The target is an EthD domain-containing protein from Penicillium.

Target sequence: MPEAKKLVRVTVVLYRNPALTEDEFHRYWSEVHGPLVRGWLARHGIVKYTQNHTPSKLRQIMSQMNWQNDAVNFDDADGTGEVWMESLESFGAATKDPYYIEKVVPDEKYLLDVSRIRMSIGYEEHHVEEGMVRES

Starting antibody Fv, numbered sequentially along each chain: VH: QVQLVQSGAEVKKPGASVKVSCKASGYTDFRSVIHWVRQAPGQGLEYMGWISLYSDQTNYAQKFQGRVTMTRDTSISTVYMEVRRLRSDDTAVYYCATLFFHGHVWGQGTLVTVSS VL: DIVMTQSPSSLSASVGDRVTITCRASQNIDIALHWYQHEPGKAPKLLIYATSFRKGGVTSRFSGSGSGTDFTLTISTLQPEDFATYYCLQDLESTDTFGGGTKVDIK

Predicted structure:
């Protein structure tokens, strides 16, 4: 398409299963869980999937910066997963695939504290992209 | 620990049906699906499909679509696998299993013999 | 369905040998390839999952490698207890497929 459609973005905030160390979580998420889900996501119309790894070392860097607002709260999530799609139909289709129940759900329960998962749904507006100001 | 205990061996004639049970027991939350796999004499392992104890969802390998039905009874933590219109080449040991990497368990197997 | 071609179908080797077993998928399966050991009279045992990850309690002489369509199980130093049939399993999509098996005979 000459112009990109406005994509829906789903953000999932993730906390590791307390039975896992940080290193075990980040390695498994990257090397086992990522490959386990990426084919499934792609065949259901997910156009982009990213893992944002937020280990305590990186979170500590942010908390040590000089902030003018003392009420800033630093999330202790271990990461966020993000997916982009043209419509929420893709998300619904993915969760109706038998693969979701067979493979994805058990792996999530191994990897994550599922009681702490948070989700949000939105769209992006790009005001700066690749270092360039965007006006539309 | 989770254990999977299957019903006993069966002898059937061609054209009949067989229903094998698989009871899940143990202390941990049973969180994955139960898979069915068979092995005919002198042959390798053959995947048949799965059923969820929690959602009542099923999925069948294409070869078995239309001949195999899986059902559950959650009150006794048991799943069933039924093969209809049996043929002699359905003679096999049938296994139920959890194939999740971190909770991998197999039942003891059930021999089903189909003979005239 | 995705077809898994496993080779060899059987082999004989001496204790101490390095053994390699291969599986080839009919299409790209990413890393969704797992290795099982099946001894006569016992249930199958998971050795390697997601191509190269060793299941807890599995001896380090077993290793897996590959990606896409070509995968290998290696036994670095064959032991008498490794007499068994080995199967690969792919689970890229909702329906799993086993390879045909490799019977390993110890001389």
């Amino acid at each position: 398409m000459p112009e990109a459609k406005k994509l829906v973005r789903v953000t999932v905030v993730l906390y590791r299963n307390p039975a896992l160390t940080e290193d075990e979580f980040h390695r498994y998420w990257s090397e086992v869980h990522g490959p386990l889900v990426r084919g499934w996501l792609a065949r259901h119309g997910i156009v982009k999937y990213t893992q944002n790894h937020t280990p305590s070392k990186l979170r500590q860097i942010m908390s040590q910066m000089n902030w003018q607002n003392d009420a800033v709260n630093f999330d202790d999530a271990d990461g966020t997963g993000e997916v982009w799609m043209e419509s929420l139909e893709s998300f619904g289709a993915a969760t109706k695939d038998p693969y979701y129940i067979e493979k994805v759900v058990p792996d999530e329960k191994y990897l994550l504290d599922v009681s702490r998962i948070r989700m949000s749904i939105g769209y992006e507006e790009h005001h700066v992209e690749e270092g360039m100001v965007r006006e539309s | 620990q989770v254990q999977l205990v299957q019903s006993g061996a069966e002898v059937k004639k061609p054209g009949a049906s067989v229903k094998v049970s698989c009871k899940a027991s143990g202390y941990t939350d049973f969180r994955s699906v139960i898979h069915w796999v068979r092995q005919a004499p002198g042959q390798g392992l053959e995947y048949m499909g799965w059923i969820s104890l929690y959602s009542d969802q099923t999925n069948y390998a294409q070869k078995f679509q239309g001949r195999v039905t899986m059902t559950r009874d959650t009150s006794i933590s048991t799943v069933y696998m039924e093969v209809r219109r049996l043929r002699s080449d359905d003679t096999a040991v049938y296994y139920c299993a959890t194939l999740f990497f971190h909770g991998h368990v197999w039942g003891q197997g059930t021999l089903v013999t189909v003979s005239s | 369905d995705i077809v898994m071609t496993q080779s060899p179908s059987s082999l004989s080797a001496s204790v101490g040998d390095r053994v390699t077993i291969t599986c080839r998928a009919s299409q790209n399966i990413d890393i969704a390839l797992h290795w099982y050991q099946h001894e006569p009279g016992k249930a199958p045992k998971l050795l390697i999952y997601a191509t190269s990850f060793r299941k807890g309690g599995v001896t380090s002489r077993f290793s897996g490698s590959g990606s896409g369509t070509d995968f290998t199980l290696t036994i670095s130093t064959l032991q008498p207890e490794d007499f068994a049939t080995y199967y690969c399993l792919q689970d890229l999509e909702s329906t799993d497929t086993f390879g045909g098996g490799t019977k390993v005979d110890i001389k």

All structures and outcomes here are computed rather than measured, with each effect reflecting how a model rates the predicted interface.

Problem: Round 1 pairs heavy-chain H102P, in CDR-H3, with light-chain D96N, in CDR-L3. How does it compare with the starting design, the first incumbent?

Solution: Computed binding goes down sharply. Heavy-chain His102 hydrogen-bonds to target Tyr28 and rests against Tyr28 and Tyr110, while light-chain Asp96 sits near the like-charged target Glu102. The mutant cannot be placed reliably. Proline may cost the hydrogen bond and bend the loop, but neither mutation is tested alone.

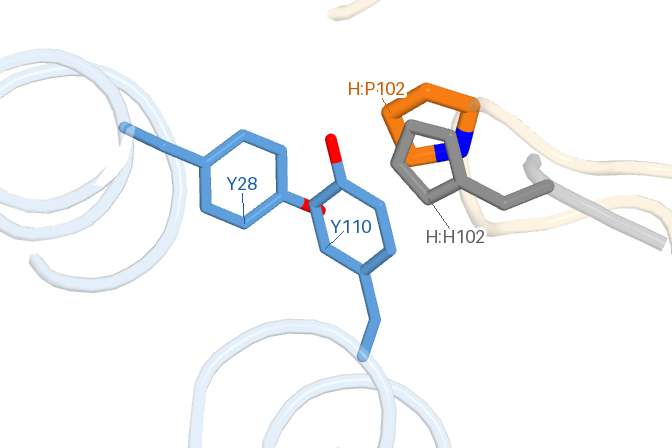
Heavy-chain H102P beside target Tyr28 and Tyr110, with the old side chain gray, the new one orange and target residues blue. In every panel, a dashed line is a polar contact in that particular model; the text counts only contacts that most of the models share.

Problem: What follows from light-chain D30N, in CDR-L1?

Solution: Computed binding drops steeply, leaving no dependable pose. Light-chain Asp30 forms a salt bridge with target Arg38. Asparagine is similar in size but neutral, which suggests that the charge matters here.

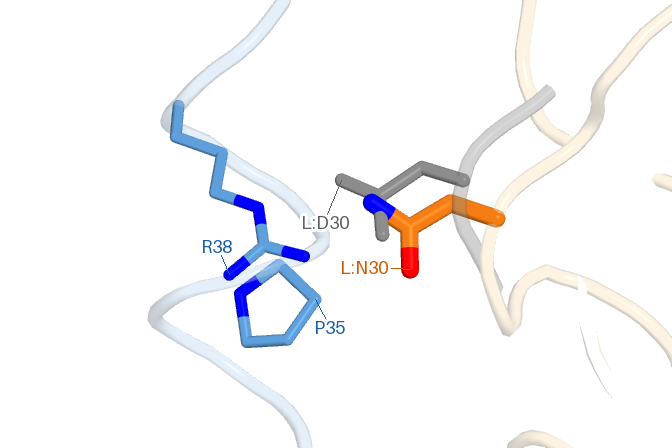
Light-chain D30N with target Pro35 and Arg38.

Problem: How does heavy-chain V33T, in CDR-H1, fare?

Solution: Computed binding goes down. Heavy-chain Val33 lies against target Ile101 and Glu102, whereas threonine only grazes them. Trading a methyl for a hydroxyl probably suits this greasy contact poorly, and a new contact between light-chain Phe53 and target Arg27 does not compensate.

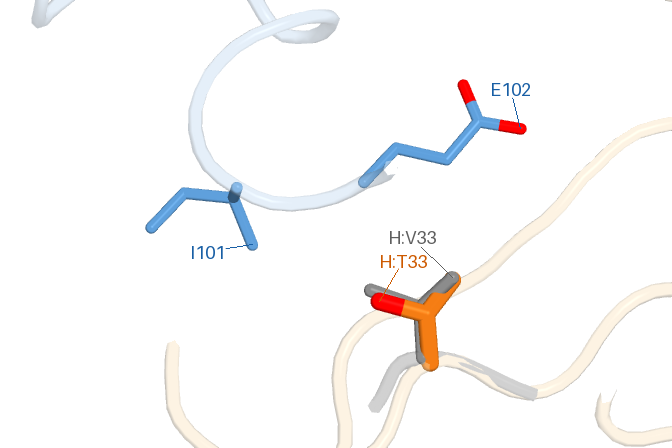
Heavy-chain V33T with target Ile101 and Glu102.

Problem: Round 4 makes the light-chain framework mutation Y49H. What happens?

Solution: There is a large fall in computed binding, and the complex becomes uncertain. Light-chain Tyr49 leans on Val32 in a target helix. The smaller, more polar histidine may cover that hydrophobic side chain less well.

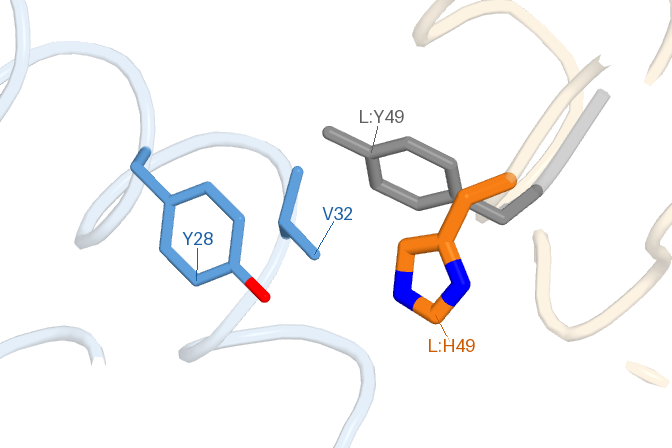
Light-chain Y49H with target Tyr28 and Val32.

Problem: What does heavy-chain H102F do alongside light-chain D96N?

Solution: Computed binding goes far down, again without a trustworthy pose. Phenylalanine keeps a ring but cannot reproduce the hydrogen bond from heavy-chain His102 to target Tyr28. That is a plausible cause, although the light-chain mutation near target Glu102 could also contribute.

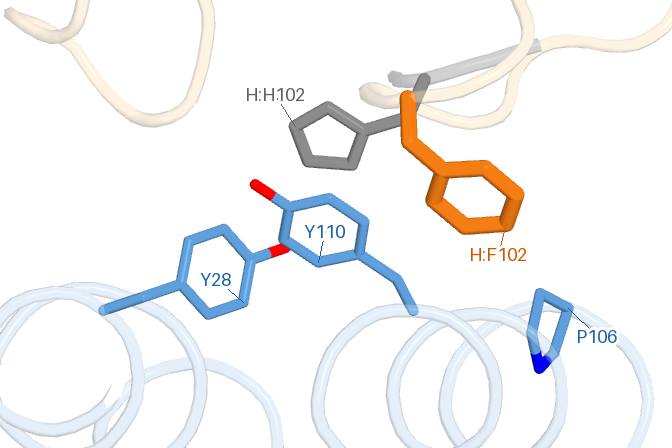
Heavy-chain H102F with target Tyr28, Pro106 and Tyr110.

Problem: Round 6 combines heavy-chain H35M, in CDR-H1, and S55L, in CDR-H2. What is the effect?

Solution: The pair sends computed binding down sharply. In the incumbent, heavy-chain His35 contacts target Glu102, and heavy-chain Ser55 brushes target Ile101. Methionine may be a poor neighbor for a carboxylate, or leucine may crowd the edge, but the mutant has no reliable pose in which to check.

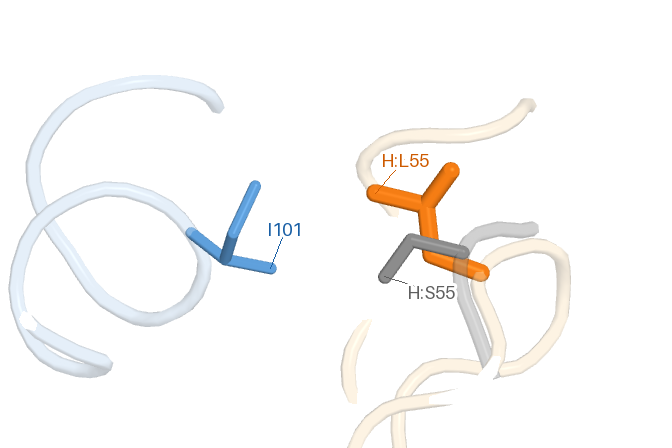
Heavy-chain S55L with target Ile101.

Problem: How does light-chain I31Y, in CDR-L1, perform with light-chain D96N?

Solution: Computed binding declines. Light-chain Ile31 sits against target Pro35, but tyrosine only skims Pro35 and Arg38, perhaps because its ring fits less snugly. Light-chain Asn96 makes no lasting contact. Light-chain Tyr49 and Phe53 newly reach target Tyr28 and Arg27, respectively. The pose survives, so D96N does not always disrupt it. The starting design remains the incumbent.

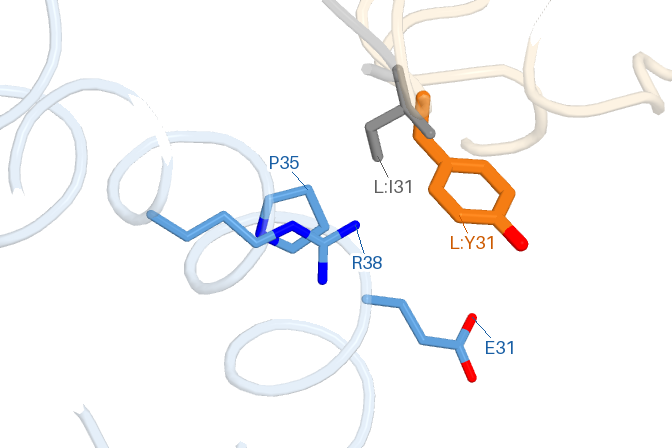
Light-chain I31Y with target Glu31, Pro35 and Arg38.

Problem: What comes of heavy-chain F30Y, in CDR-H1, with light-chain K55A, in CDR-L2?

Solution: Computed binding goes up, and both mutations enter the incumbent. Neither original residue touches the target consistently. Heavy-chain Tyr30 now lies against target Lys109, whose long side chain can suit an aromatic ring with a polar tip, while light-chain Ala55 stays out of contact. The tyrosine is the more visible explanation, but its share is not isolated.

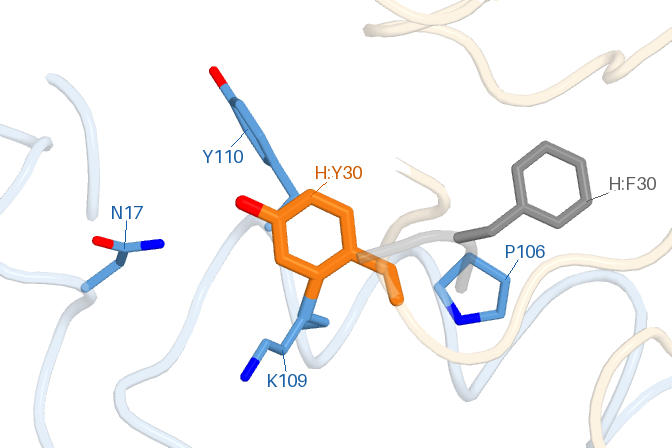
Heavy-chain F30Y with target Asn17, Pro106, Lys109 and Tyr110, the old binder laid onto the new pose.

Problem: Round 9 makes heavy-chain H102Y alone. How does it compare with the incumbent?

Solution: It lowers computed binding. The new tyrosine still contacts target Tyr28 and Tyr110, and heavy-chain Tyr30 also reaches Tyr110, but the histidine's hydrogen bond to Tyr28 disappears. This single mutation suggests that ring packing is not enough without a well-placed polar atom.

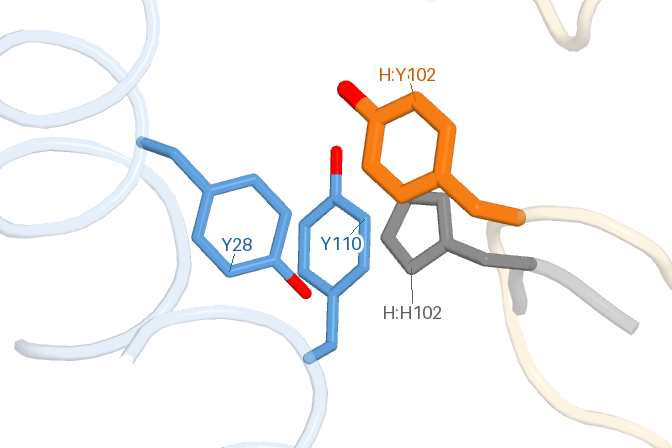
Heavy-chain H102Y with target Tyr28 and Tyr110.

Problem: What happens with light-chain E93K and S94Y, neighbors in CDR-L3?

Solution: Computed binding falls a long way. Light-chain Glu93 rests against target Arg43, and light-chain Ser94 hydrogen-bonds to the backbone of target Tyr99. Neither replacement keeps a steady contact, though light-chain Leu92 settles against Tyr99. Lysine may be repelled by the arginine, and tyrosine may be too long for the serine's role.

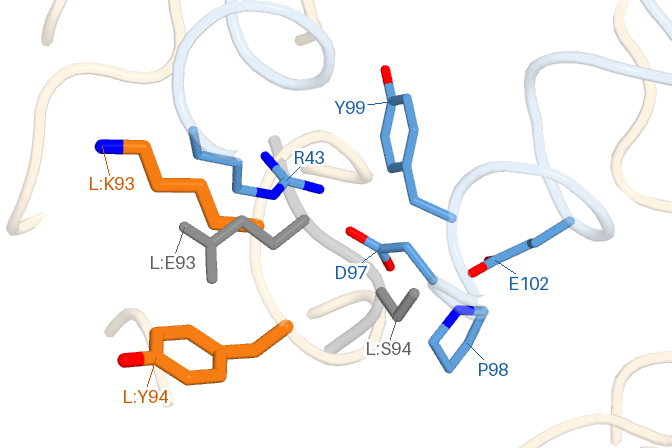
Light-chain S94Y and E93K with target Arg43, Asp97, Pro98, Tyr99 and Glu102.

Problem: How do heavy-chain H102N and light-chain D96L fare together?

Solution: Down goes computed binding, by a wide margin, and the pose is unresolved. Asparagine can hydrogen-bond but lacks the ring that heavy-chain His102 sets against target Tyr28 and Tyr110. The site may need both features, although placing leucine near the charged target Glu102 is another possible cause.

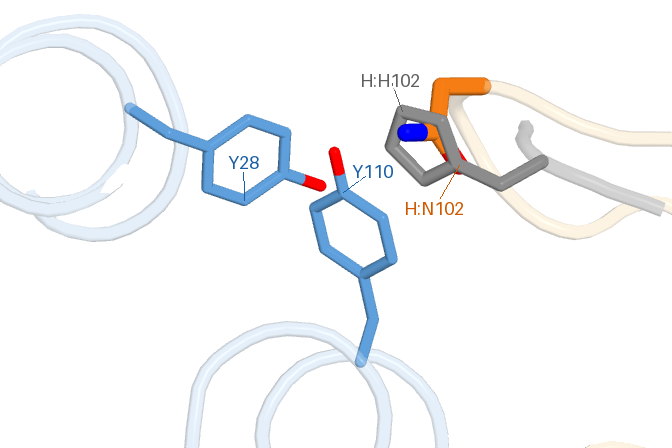
Heavy-chain H102N with target Tyr28 and Tyr110.

Problem: Round 12 joins heavy-chain Q57V, in CDR-H2, to light-chain D91Q, in CDR-L3. What is the result?

Solution: Computed binding goes down. Heavy-chain position 57 loses its contact with target Ile101, and light-chain Gln91 touches target Lys103 without the aspartate's salt bridge. Heavy-chain Phe100 also leaves target Asp107 and Tyr110. Gains elsewhere, including hydrogen bonds to target Glu102 and Lys103, do not compensate. The loss may reflect this wider rearrangement and cannot be assigned to either mutation.

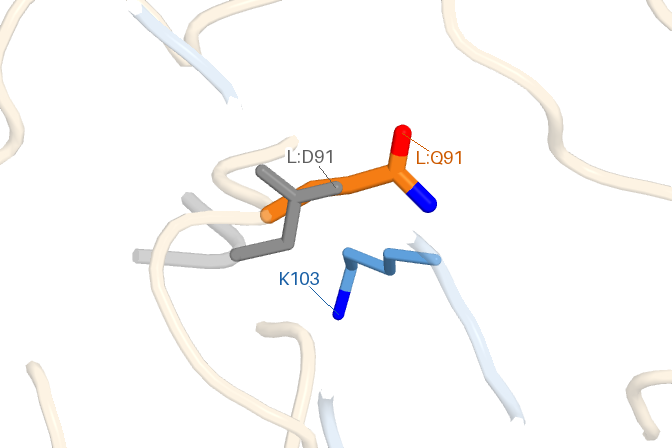
Light-chain D91Q with target Lys103.

Problem: What does light-chain L92Y, in CDR-L3, do?

Solution: Computed binding rises, making this the new incumbent. Light-chain Leu92 only brushes target Arg43 and Tyr99. Tyrosine lies against target Gly39 and makes a backbone hydrogen bond with Arg43. Glycine leaves an open patch on a helix, which a flat ring probably covers well. Light-chain Ser94 gains contact with target Pro98, while light-chain Glu93 lets go of Arg43.

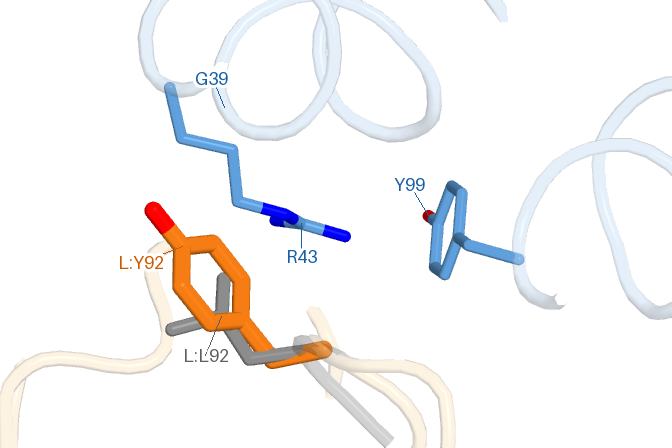
Light-chain L92Y with target Gly39, Arg43 and Tyr99.

Problem: What is the effect of light-chain D91G on its own?

Solution: Computed binding stays about level, and the incumbent is kept. The salt bridge to target Lys103 vanishes, with glycine just grazing target Tyr99 and Lys103. Heavy-chain Tyr47 gains a hydrogen bond to target Glu102, which may offset the loss. The bridge appears dispensable here, so it is a doubtful explanation for round 12.

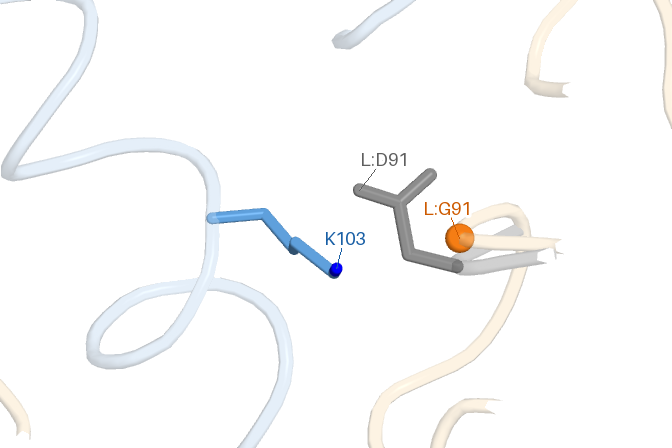
Light-chain D91G with target Lys103.

Problem: Round 15 pairs heavy-chain S32I, in CDR-H1, with light-chain D30E. How does it do?

Solution: Computed binding takes a steep drop. Light-chain Glu30 keeps the salt bridge to target Arg38 and adds packing against it, while heavy-chain Ile32 loses the serine's faint touch on target Pro106. These contacts do not explain so large a fall. Isoleucine's bulk or glutamate's extra length could be responsible.

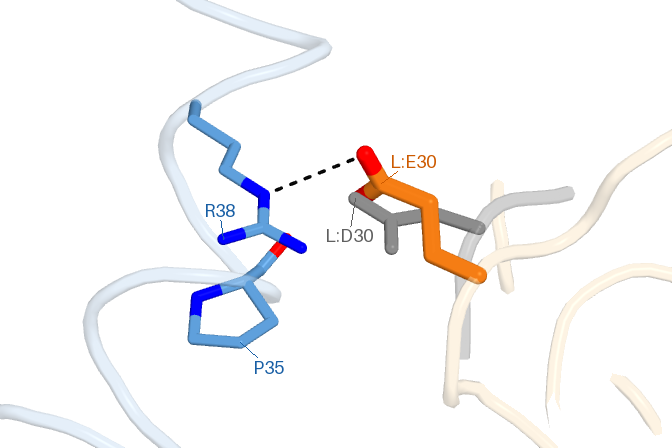
Light-chain D30E with target Pro35 and Arg38.

Problem: What results from heavy-chain R31N, in CDR-H1, with light-chain F53H, in CDR-L2?

Solution: Computed binding goes up, and both mutations are kept. Light-chain His53 preserves the phenylalanine's contacts with target Glu31 and Val32 and adds a hydrogen bond to Glu31, so a polar ring seems to suit this mixed surface. Heavy-chain position 31 has no steady contact before or after. However, neighboring heavy-chain Ser32 gains a hydrogen bond to the backbone of target Ile101 as heavy-chain Val33 leaves that residue, so either mutation may contribute.

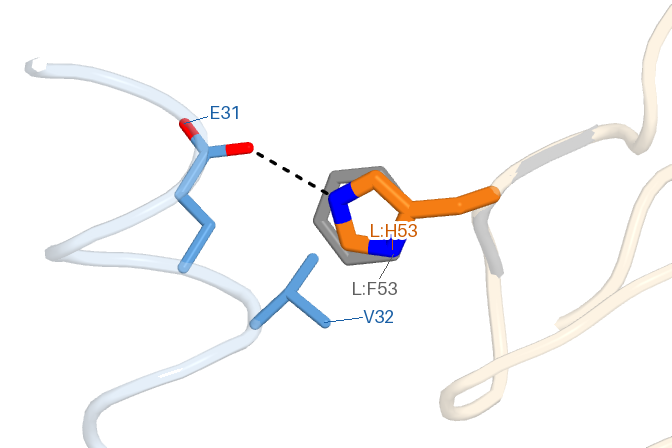
Light-chain F53H with target Glu31 and Val32.

The best design overall carries heavy-chain F30Y and R31N with light-chain F53H, K55A and L92Y. Its computed binding is far above the start's, and its interface is predicted with confidence.

Final sequence: VH: QVQLVQSGAEVKKPGASVKVSCKASGYTDYNSVIHWVRQAPGQGLEYMGWISLYSDQTNYAQKFQGRVTMTRDTSISTVYMEVRRLRSDDTAVYYCATLFFHGHVWGQGTLVTVSS VL: DIVMTQSPSSLSASVGDRVTITCRASQNIDIALHWYQHEPGKAPKLLIYATSHRAGGVTSRFSGSGSGTDFTLTISTLQPEDFATYYCLQDYESTDTFGGGTKVDIK

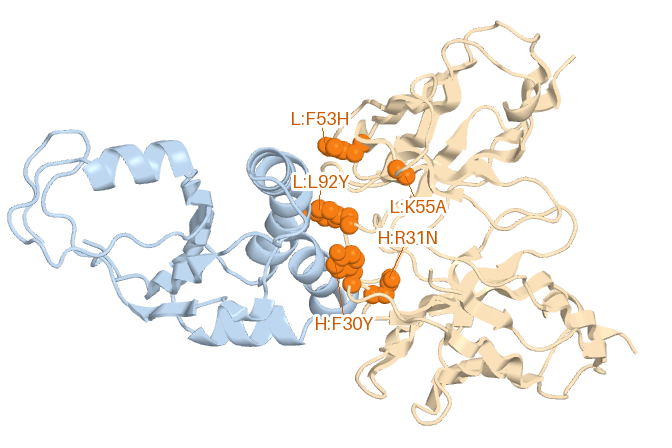
The final complex, with the target pale blue, the binder pale orange and side chains that differ from the start as orange spheres.

The predictions favor a binder that covers the target's helices with rings and precisely placed polar groups. Heavy-chain position 102 prefers histidine, which both packs and hydrogen-bonds at target Tyr28, beside Tyr110. Target Val32 favors light-chain Tyr49, and target Gly39 favors light-chain Tyr92. Target Arg38 calls for a negative charge, best supported as light-chain Asp30. Paired mutations also support light-chain His53 at target Glu31, heavy-chain Tyr30 at target Lys109 and light-chain Ile31 at target Pro35.

Across the target's Pro98 to Tyr110 stretch, the favored design keeps the hydrophobic heavy-chain Val33, along with heavy-chain His35, Trp50 and Phe100, though the last two are never varied. The light-chain Asp91 salt bridge appears optional, and no tested variant that removes the like charge at light-chain Asp96 raises computed binding.

The predictions disfavor neutralizing light-chain Asp30, replacing heavy-chain His102, or putting threonine at heavy-chain 33 or histidine at light-chain 49. With less certainty, they also discourage a positive charge facing target Arg43 and bulky replacements for heavy-chain Ser32 and Ser55 or light-chain Ser94.